Interviewer: The target is a DsbA family protein from Salmonella enterica: MTLNKTVTSDVQENTTIVEFFSFYCPPCYFFSQKLGIDNAIRDSLPAGQKMVKYHAGFLGELGDELTRAWSVAMVAGLEERVEPLLFDAVMVSRTLKTPEDIRAVFVKAGLSAEEYDRMLTSQEVAS

The starting nanobody, numbered sequentially, is: QVQLQESGGGLVQAGGSLRLSCAASGSISSISVMGWYRQAPGKEREFVAGILSKDITFYADSVKGRFTISRDNAKNTVYLQMNSLKPEDTAVYYCAVFAFPGVGNIISVLNFEHYWGQGTQVTVSS

The two are predicted to dock like this:
């Protein structure tokens, strides 16, 4: 009995570009919102490659909260909607003061407060 | 310290072509994006084209299909071939390098370095 199975390298490449950023990081704001490079890279990646962004939690008063919130955005597919809102609240309007302010951004982006709170708890248990 | 020198700008008629070059000197970290931005009078500097690797190029919508970016890693030089030029392409074109500390496929924007050339004028007459 032969158990040979051929898998060609051109079917799937597991190459992921990993970006680290923070909403409290002025260079990150400039790179993402003014330069537009990370969106341009993501939109231009060859087949089999993808770009994933992770939030670093060590900057700013809500750093760890924003890291968990970013995980919710990734699971819910809301990155493109919440990213500019969160950067604006931190860097421009400077209105992001409490975890409830973060939740309000997600509500504005279309996720109910109850679903946001549920996903936040789910992420912590799973990780 | 990275220094950037642009060349290839000038005056050209609409429909014509130009090729910009940007040579980088100095040490660049292992992961970098080289690219071009432009700034017309009274406007903000805007992205034109960038290249991360031979296979990863990216363009502003306004130039897709007309401009081609390429990179010669041996010379640390990036090129912008500009075809089918329009008066709207008139601007100062800036070479940029964005260098990321890290290894492999990791891009840390938290402490990325960015370098800019002094610019080269491109003027497209109607």
């Amino acid at each position: 009995m032969t158990l040979n199975k051929t898998v060609t390298s051109d079917v799937q490449e597991n190459t992921t570009i990993v970006e680290f950023f923070s909403f409290y990081c002025p260079p990150c704001y400039f790179f993402s919102q003014k330069l537009g490079i990370d969106n341009a890279i993501r939109d231009s990646l060859p087949a089999g490659q993808k770009m994933v962004k992770y939030h670093a939690g060590f900057l700013g008063e809500l750093g760890d909260e924003l890291t968990r919130a970013w995980s919710v955005a990734m699971v819910a597919g809301l990155e493109e909607r919440v990213e500019p809102l969160l950067f604006d609240a931190v860097m421009v309007s400077r209105t992001l003061k409490t975890p409830e302010d973060i939740r309000a951004v997600f509500v504005k982006a279309g996720l109910s407060a109850e679903e946001y709170d549920r996903m936040l708890t789910s992420q912590e248990v799973a990780s | 310290q990275v220094q950037l020198q642009e060349s290839g700008g000038g005056l050209v008629q609409a429909g014509g072509s130009l090729r910009l070059s940007c040579a980088a000197s100095g040490s660049i970290s292992s992961i970098s994006v080289m690219g071009w931005y432009r700034q017309a009078p009274g406007k903000e500097r805007e992205f034109v084209a960038g290249i991360l690797s031979k296979d990863i190029t990216f363009y502003a919508d306004s130039v897709k299909g007309r401009f081609t970016i390429s990179r010669d890693n041996a010379k640390n030089t990036v090129y912008l071939q500009m075809n089918s030029l329009k008066p709207e392409d008139t601007a100062v074109y800036y070479c940029a390098v964005f260098a990321f500390p890290g290894v492999g496929n990791i891009i840390s924007v938290l402490n990325f370095e960015h370098y800019w050339g002094q610019g080269t004028q491109v003027t497209v007459s109607s």

Designer: All structures and binding effects here are computed estimates, untested by experiment.

Interviewer: Is I107->W in CDR3 predicted to be neutral for binding?

Designer: No, it's beneficial, and becomes the baseline. Like isoleucine, tryptophan touches target I17 and makes backbone hydrogen bonds with V18 and F20. It also lies against and hydrogen-bonds to target E19, plausibly helped by its broad ring and NH group. Elsewhere, CDR3 gains contact with target V18, F21 and F30.

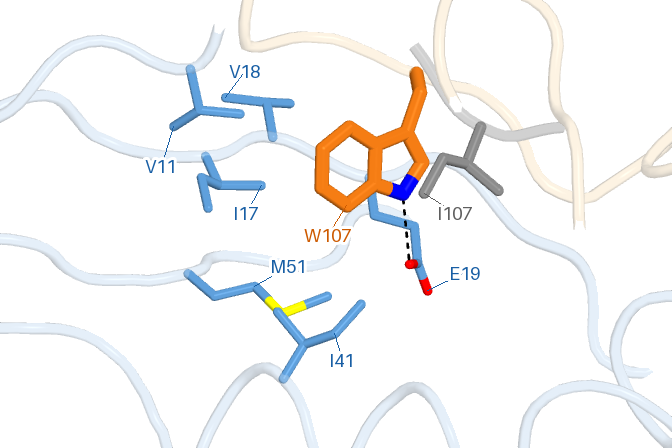
I107->W near target I17, V18 and E19, with the old side chain gray, the new one orange and target residues blue. These views use one predicted model apiece and draw its polar contacts as dashes; the text counts only contacts that most of the models share.

Interviewer: Would L110->D in CDR3 make predicted binding worse or better?

Designer: Much worse, so the baseline stays. Leucine nestles among target F21, S22, C25, C28 and F58, whereas the aspartate variant cannot be placed reliably. Burying a charge in that largely nonpolar patch is probably too costly.

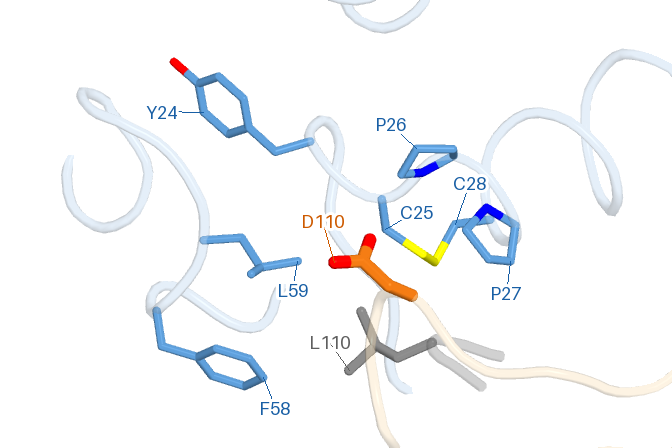
L110->D laid onto the earlier pose, near target C25, C28 and F58.

Interviewer: Rate I28->L in CDR1 plus F98->V in CDR3 as positive, negative or null for predicted affinity.

Designer: Strongly negative, most likely, and neither is kept. No dependable binding arrangement emerges. Binder I28 has no lasting target contact, while F98 rests against target L35 and I37. Losing that ring is the likelier cause, but this step cannot separate the substitutions.

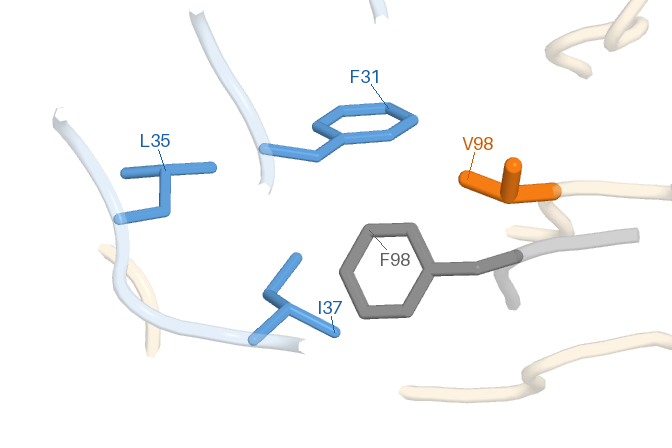
F98->V near target F31, L35 and I37.

Interviewer: Is F58->Y in the binder's CDR2 a neutral change?

Designer: No, it's predicted to be detrimental, and is dropped. Phenylalanine covers target I37, A40, I41 and S44; tyrosine retains only A40 and I41. The binder shifts, and its F112 loses target F30 and L35. The added hydroxyl may fit poorly against this mostly nonpolar surface.

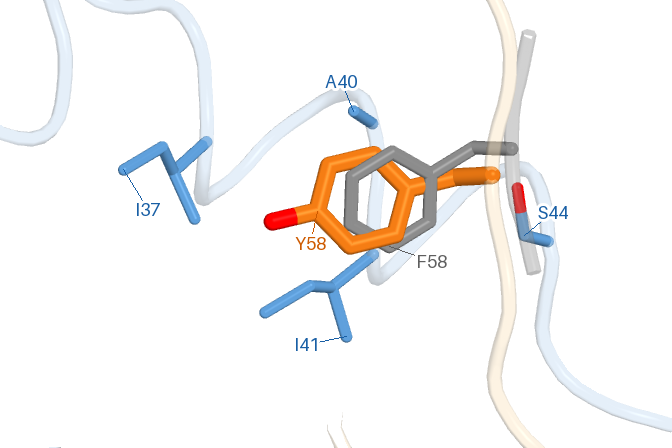
Binder F58->Y near target I37, A40, I41 and S44.

Interviewer: Would S29->A in CDR1 make modeled binding worse or better?

Designer: Neither, really, so we retain serine. Neither residue touches the target consistently, which presumably leaves the hydroxyl little to contribute.

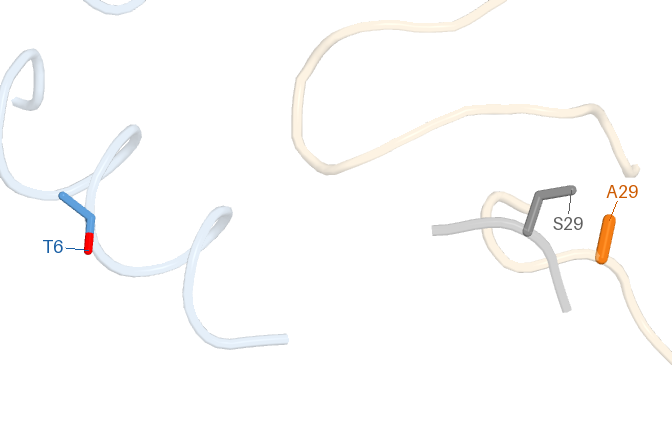
S29->A with target T6.

Interviewer: How do you rate I106->V in CDR3 for predicted affinity?

Designer: Positive, most likely, and it joins the baseline. Both residues touch target V18 and F20, so the contacts don't explain the gain. Valine keeps the branched shape that suits an extended backbone, with slightly less bulk.

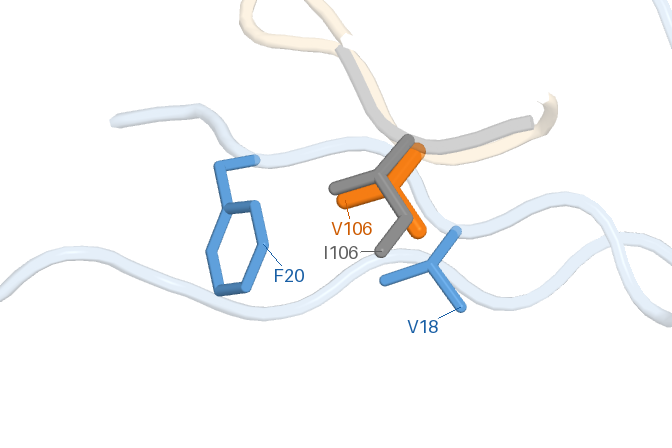
I106->V near target V18 and F20.

Interviewer: Is F112->Y in CDR3 neutral?

Designer: No, it's predicted to be highly detrimental, and we discard it. Phenylalanine sits against target P27 and F31; with tyrosine, the model finds no convincing complex. The hydroxyl may lack room or a hydrogen-bonding partner there.

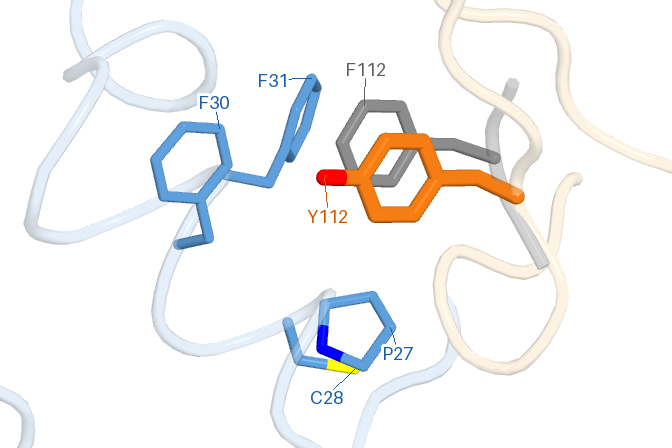
F112->Y near target P27, F30 and F31.

Interviewer: Would M34->R in CDR1 with V109->L in CDR3 make binding worse or better?

Designer: Worse in the prediction, so the baseline stands. Binder position 34 makes no regular target contact either way. Leucine preserves valine's backbone bond to target F20 and contact with C28 and F31, but loses E19 and F21. Binder N105 trades target I17 for T16, V106 loses V18, and W107 loses its hydrogen bond to E19. Either substitution could be responsible.

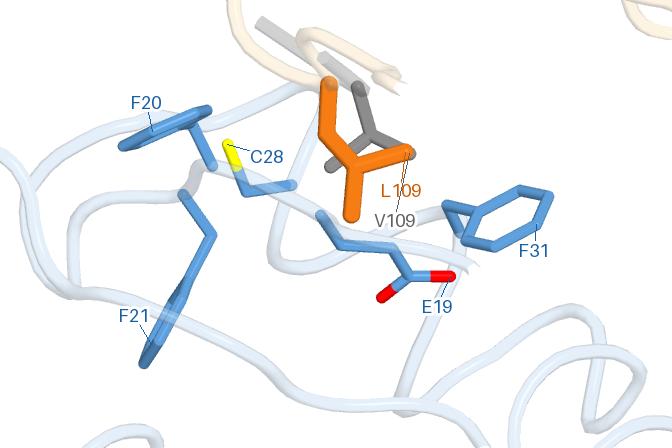
V109->L near target E19, F21, C28 and F31.

Interviewer: Rate N105->I in CDR3 for predicted affinity.

Designer: Negative, most likely, so asparagine stays. It touches target V11, Q12 and I17, and hydrogen-bonds to T15 and the Q12 backbone. Isoleucine touches T15 and I17 and keeps the backbone pairing with V18, but its side chain cannot hydrogen-bond, which may explain the loss.

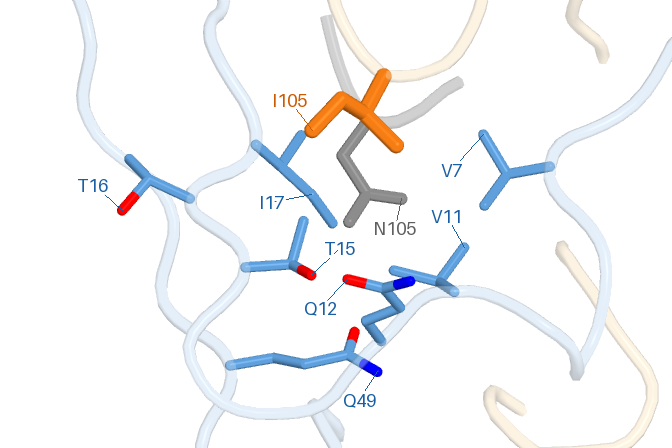
N105->I near target Q12, T15 and I17.

Interviewer: Is F98->I in CDR3 neutral on its own?

Designer: No, predicted binding suffers badly, and we keep phenylalanine. The ring's contact with target L35 and I37 gives way to an uncertain placement of the whole binder. Together with the earlier valine variant, this suggests that a smaller, branched hydrophobe cannot fill the ring's space.

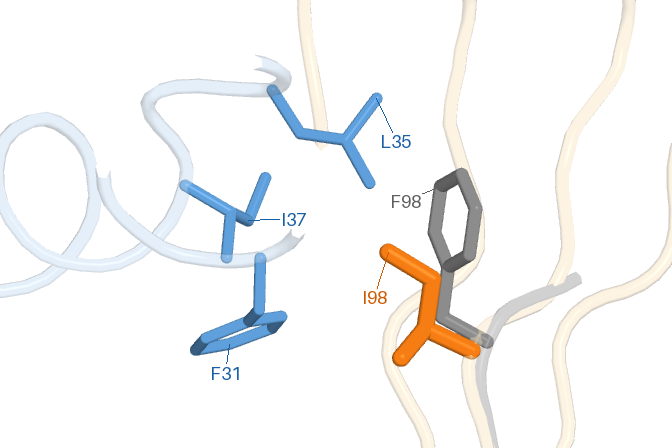
F98->I near target F31, L35 and I37.

Interviewer: Would W107->I with F112->Y, both in CDR3, make modeled binding worse or better?

Designer: Far worse, with no credible complex, so neither carries forward. The pair removes the tryptophan beside target I17 and E19 and adds a hydroxyl to the ring beside P27 and F31. F112->Y is similarly damaging alone, so we learn little about the reversion.

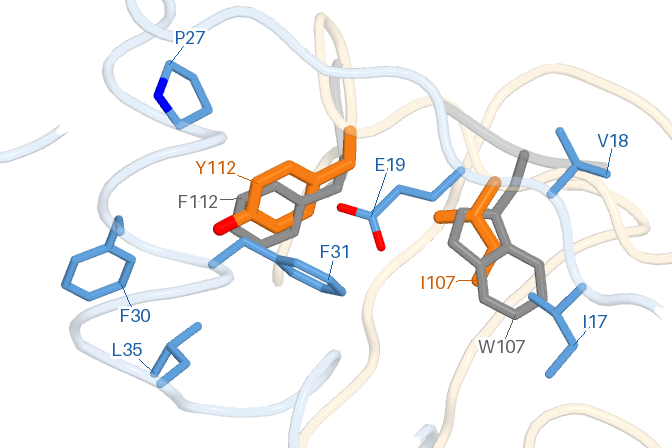
W107->I and F112->Y near target I17, E19, P27 and F31.

Interviewer: What is your rating for V33->M in CDR1?

Designer: Strongly negative for predicted affinity, so valine remains. Valine touches target I37, and methionine reaches I41 as well. The contacts don't account for the drop, though the longer chain might crowd its neighbors.

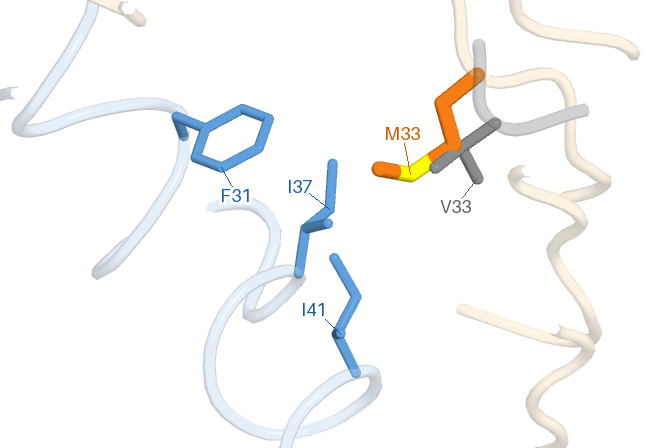
V33->M near target I37 and I41.

Interviewer: Is G104->L in CDR3 neutral for binding?

Designer: No, it's computed to be detrimental, and is set aside. Glycine has no persistent target contact, and leucine only grazes target D10 and V11. The loop may need glycine's backbone freedom more than it needs that contact.

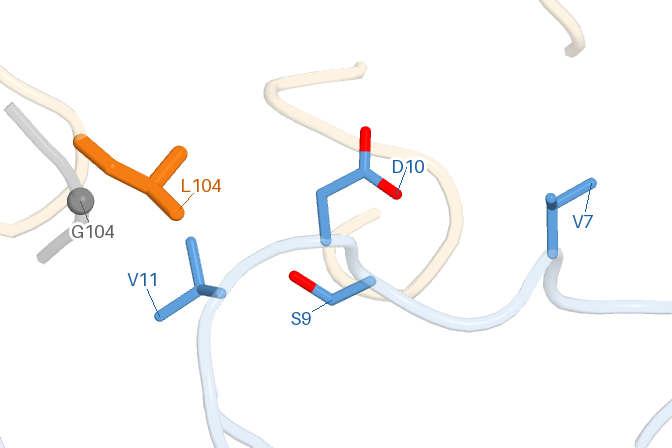
G104->L near target D10 and V11.

Interviewer: Would G104->E with N105->D, also in CDR3, make predicted binding worse or better?

Designer: Worse, leaving the baseline unchanged. Glutamate finds no stable partner, and aspartate retains only asparagine's backbone pairing with target V18. Binder W107 gains target I41 and M51 but loses its E19 hydrogen bond, while V106 loses V18 and V109 loses F21. Lost flexibility, lost hydrogen bonds or added negative charge could each contribute.

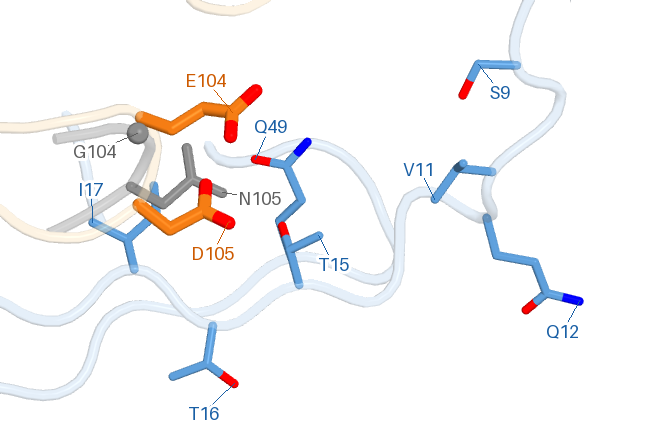
G104->E and N105->D near target V11, Q12 and T15.

Interviewer: Rate D55->G in CDR2 with V109->L in CDR3 for predicted affinity.

Designer: Positive, most likely, and both are kept. Binder D55 lies near target E13, so glycine, which makes no steady contact, plausibly relieves charge repulsion. Leucine here keeps valine's contacts with target E19, F21, C28 and F31 and its backbone bond to F20. Binder W107 gains target I41 but loses its E19 hydrogen bond, and V106 loses V18. Since V109->L also appears in a losing pair, D55->G is a tempting explanation, but neither is tested alone.

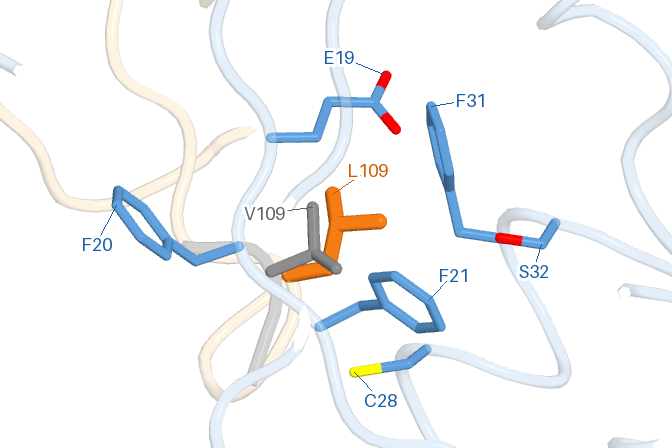
V109->L near target E19, F21, C28 and F31.

Interviewer: Which design comes out best overall?

Designer: The one carrying D55->G, I106->V, I107->W and V109->L: QVQLQESGGGLVQAGGSLRLSCAASGSISSISVMGWYRQAPGKEREFVAGILSKGITFYADSVKGRFTISRDNAKNTVYLQMNSLKPEDTAVYYCAVFAFPGVGNVWSLLNFEHYWGQGTQVTVSS

Its predicted binding is far better than the starting design's, with moderate confidence in the interface.

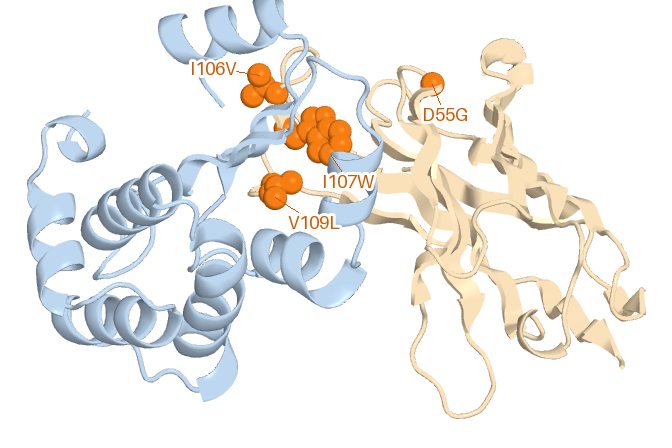
The final complex, with the target pale blue, the binder pale orange and side chains differing from the start as orange spheres.

Interviewer: What does this target want from a binder?

Designer: The predictions favor a CDR3 whose backbone pairs with the target's strand at V18 and F20, through binder positions 105, 107 and 109. Along that stretch they prefer glycine at 104, asparagine at 105, valine at 106 and tryptophan at 107, with valine or leucine at 109.

They also favor nonpolar cover nearby: binder L110 against target F21, C25 and C28, F112 against P27 and F31, F98 against L35 and I37, and F58 against I37, A40 and I41. Binder framework residues Y37, F47 and W116 add contact around target L35 and I37.

They disfavor aspartate at binder position 110, tyrosine at 58 or 112, smaller branched residues at 98, methionine at 33 and, more tentatively, an acidic side chain near target E13.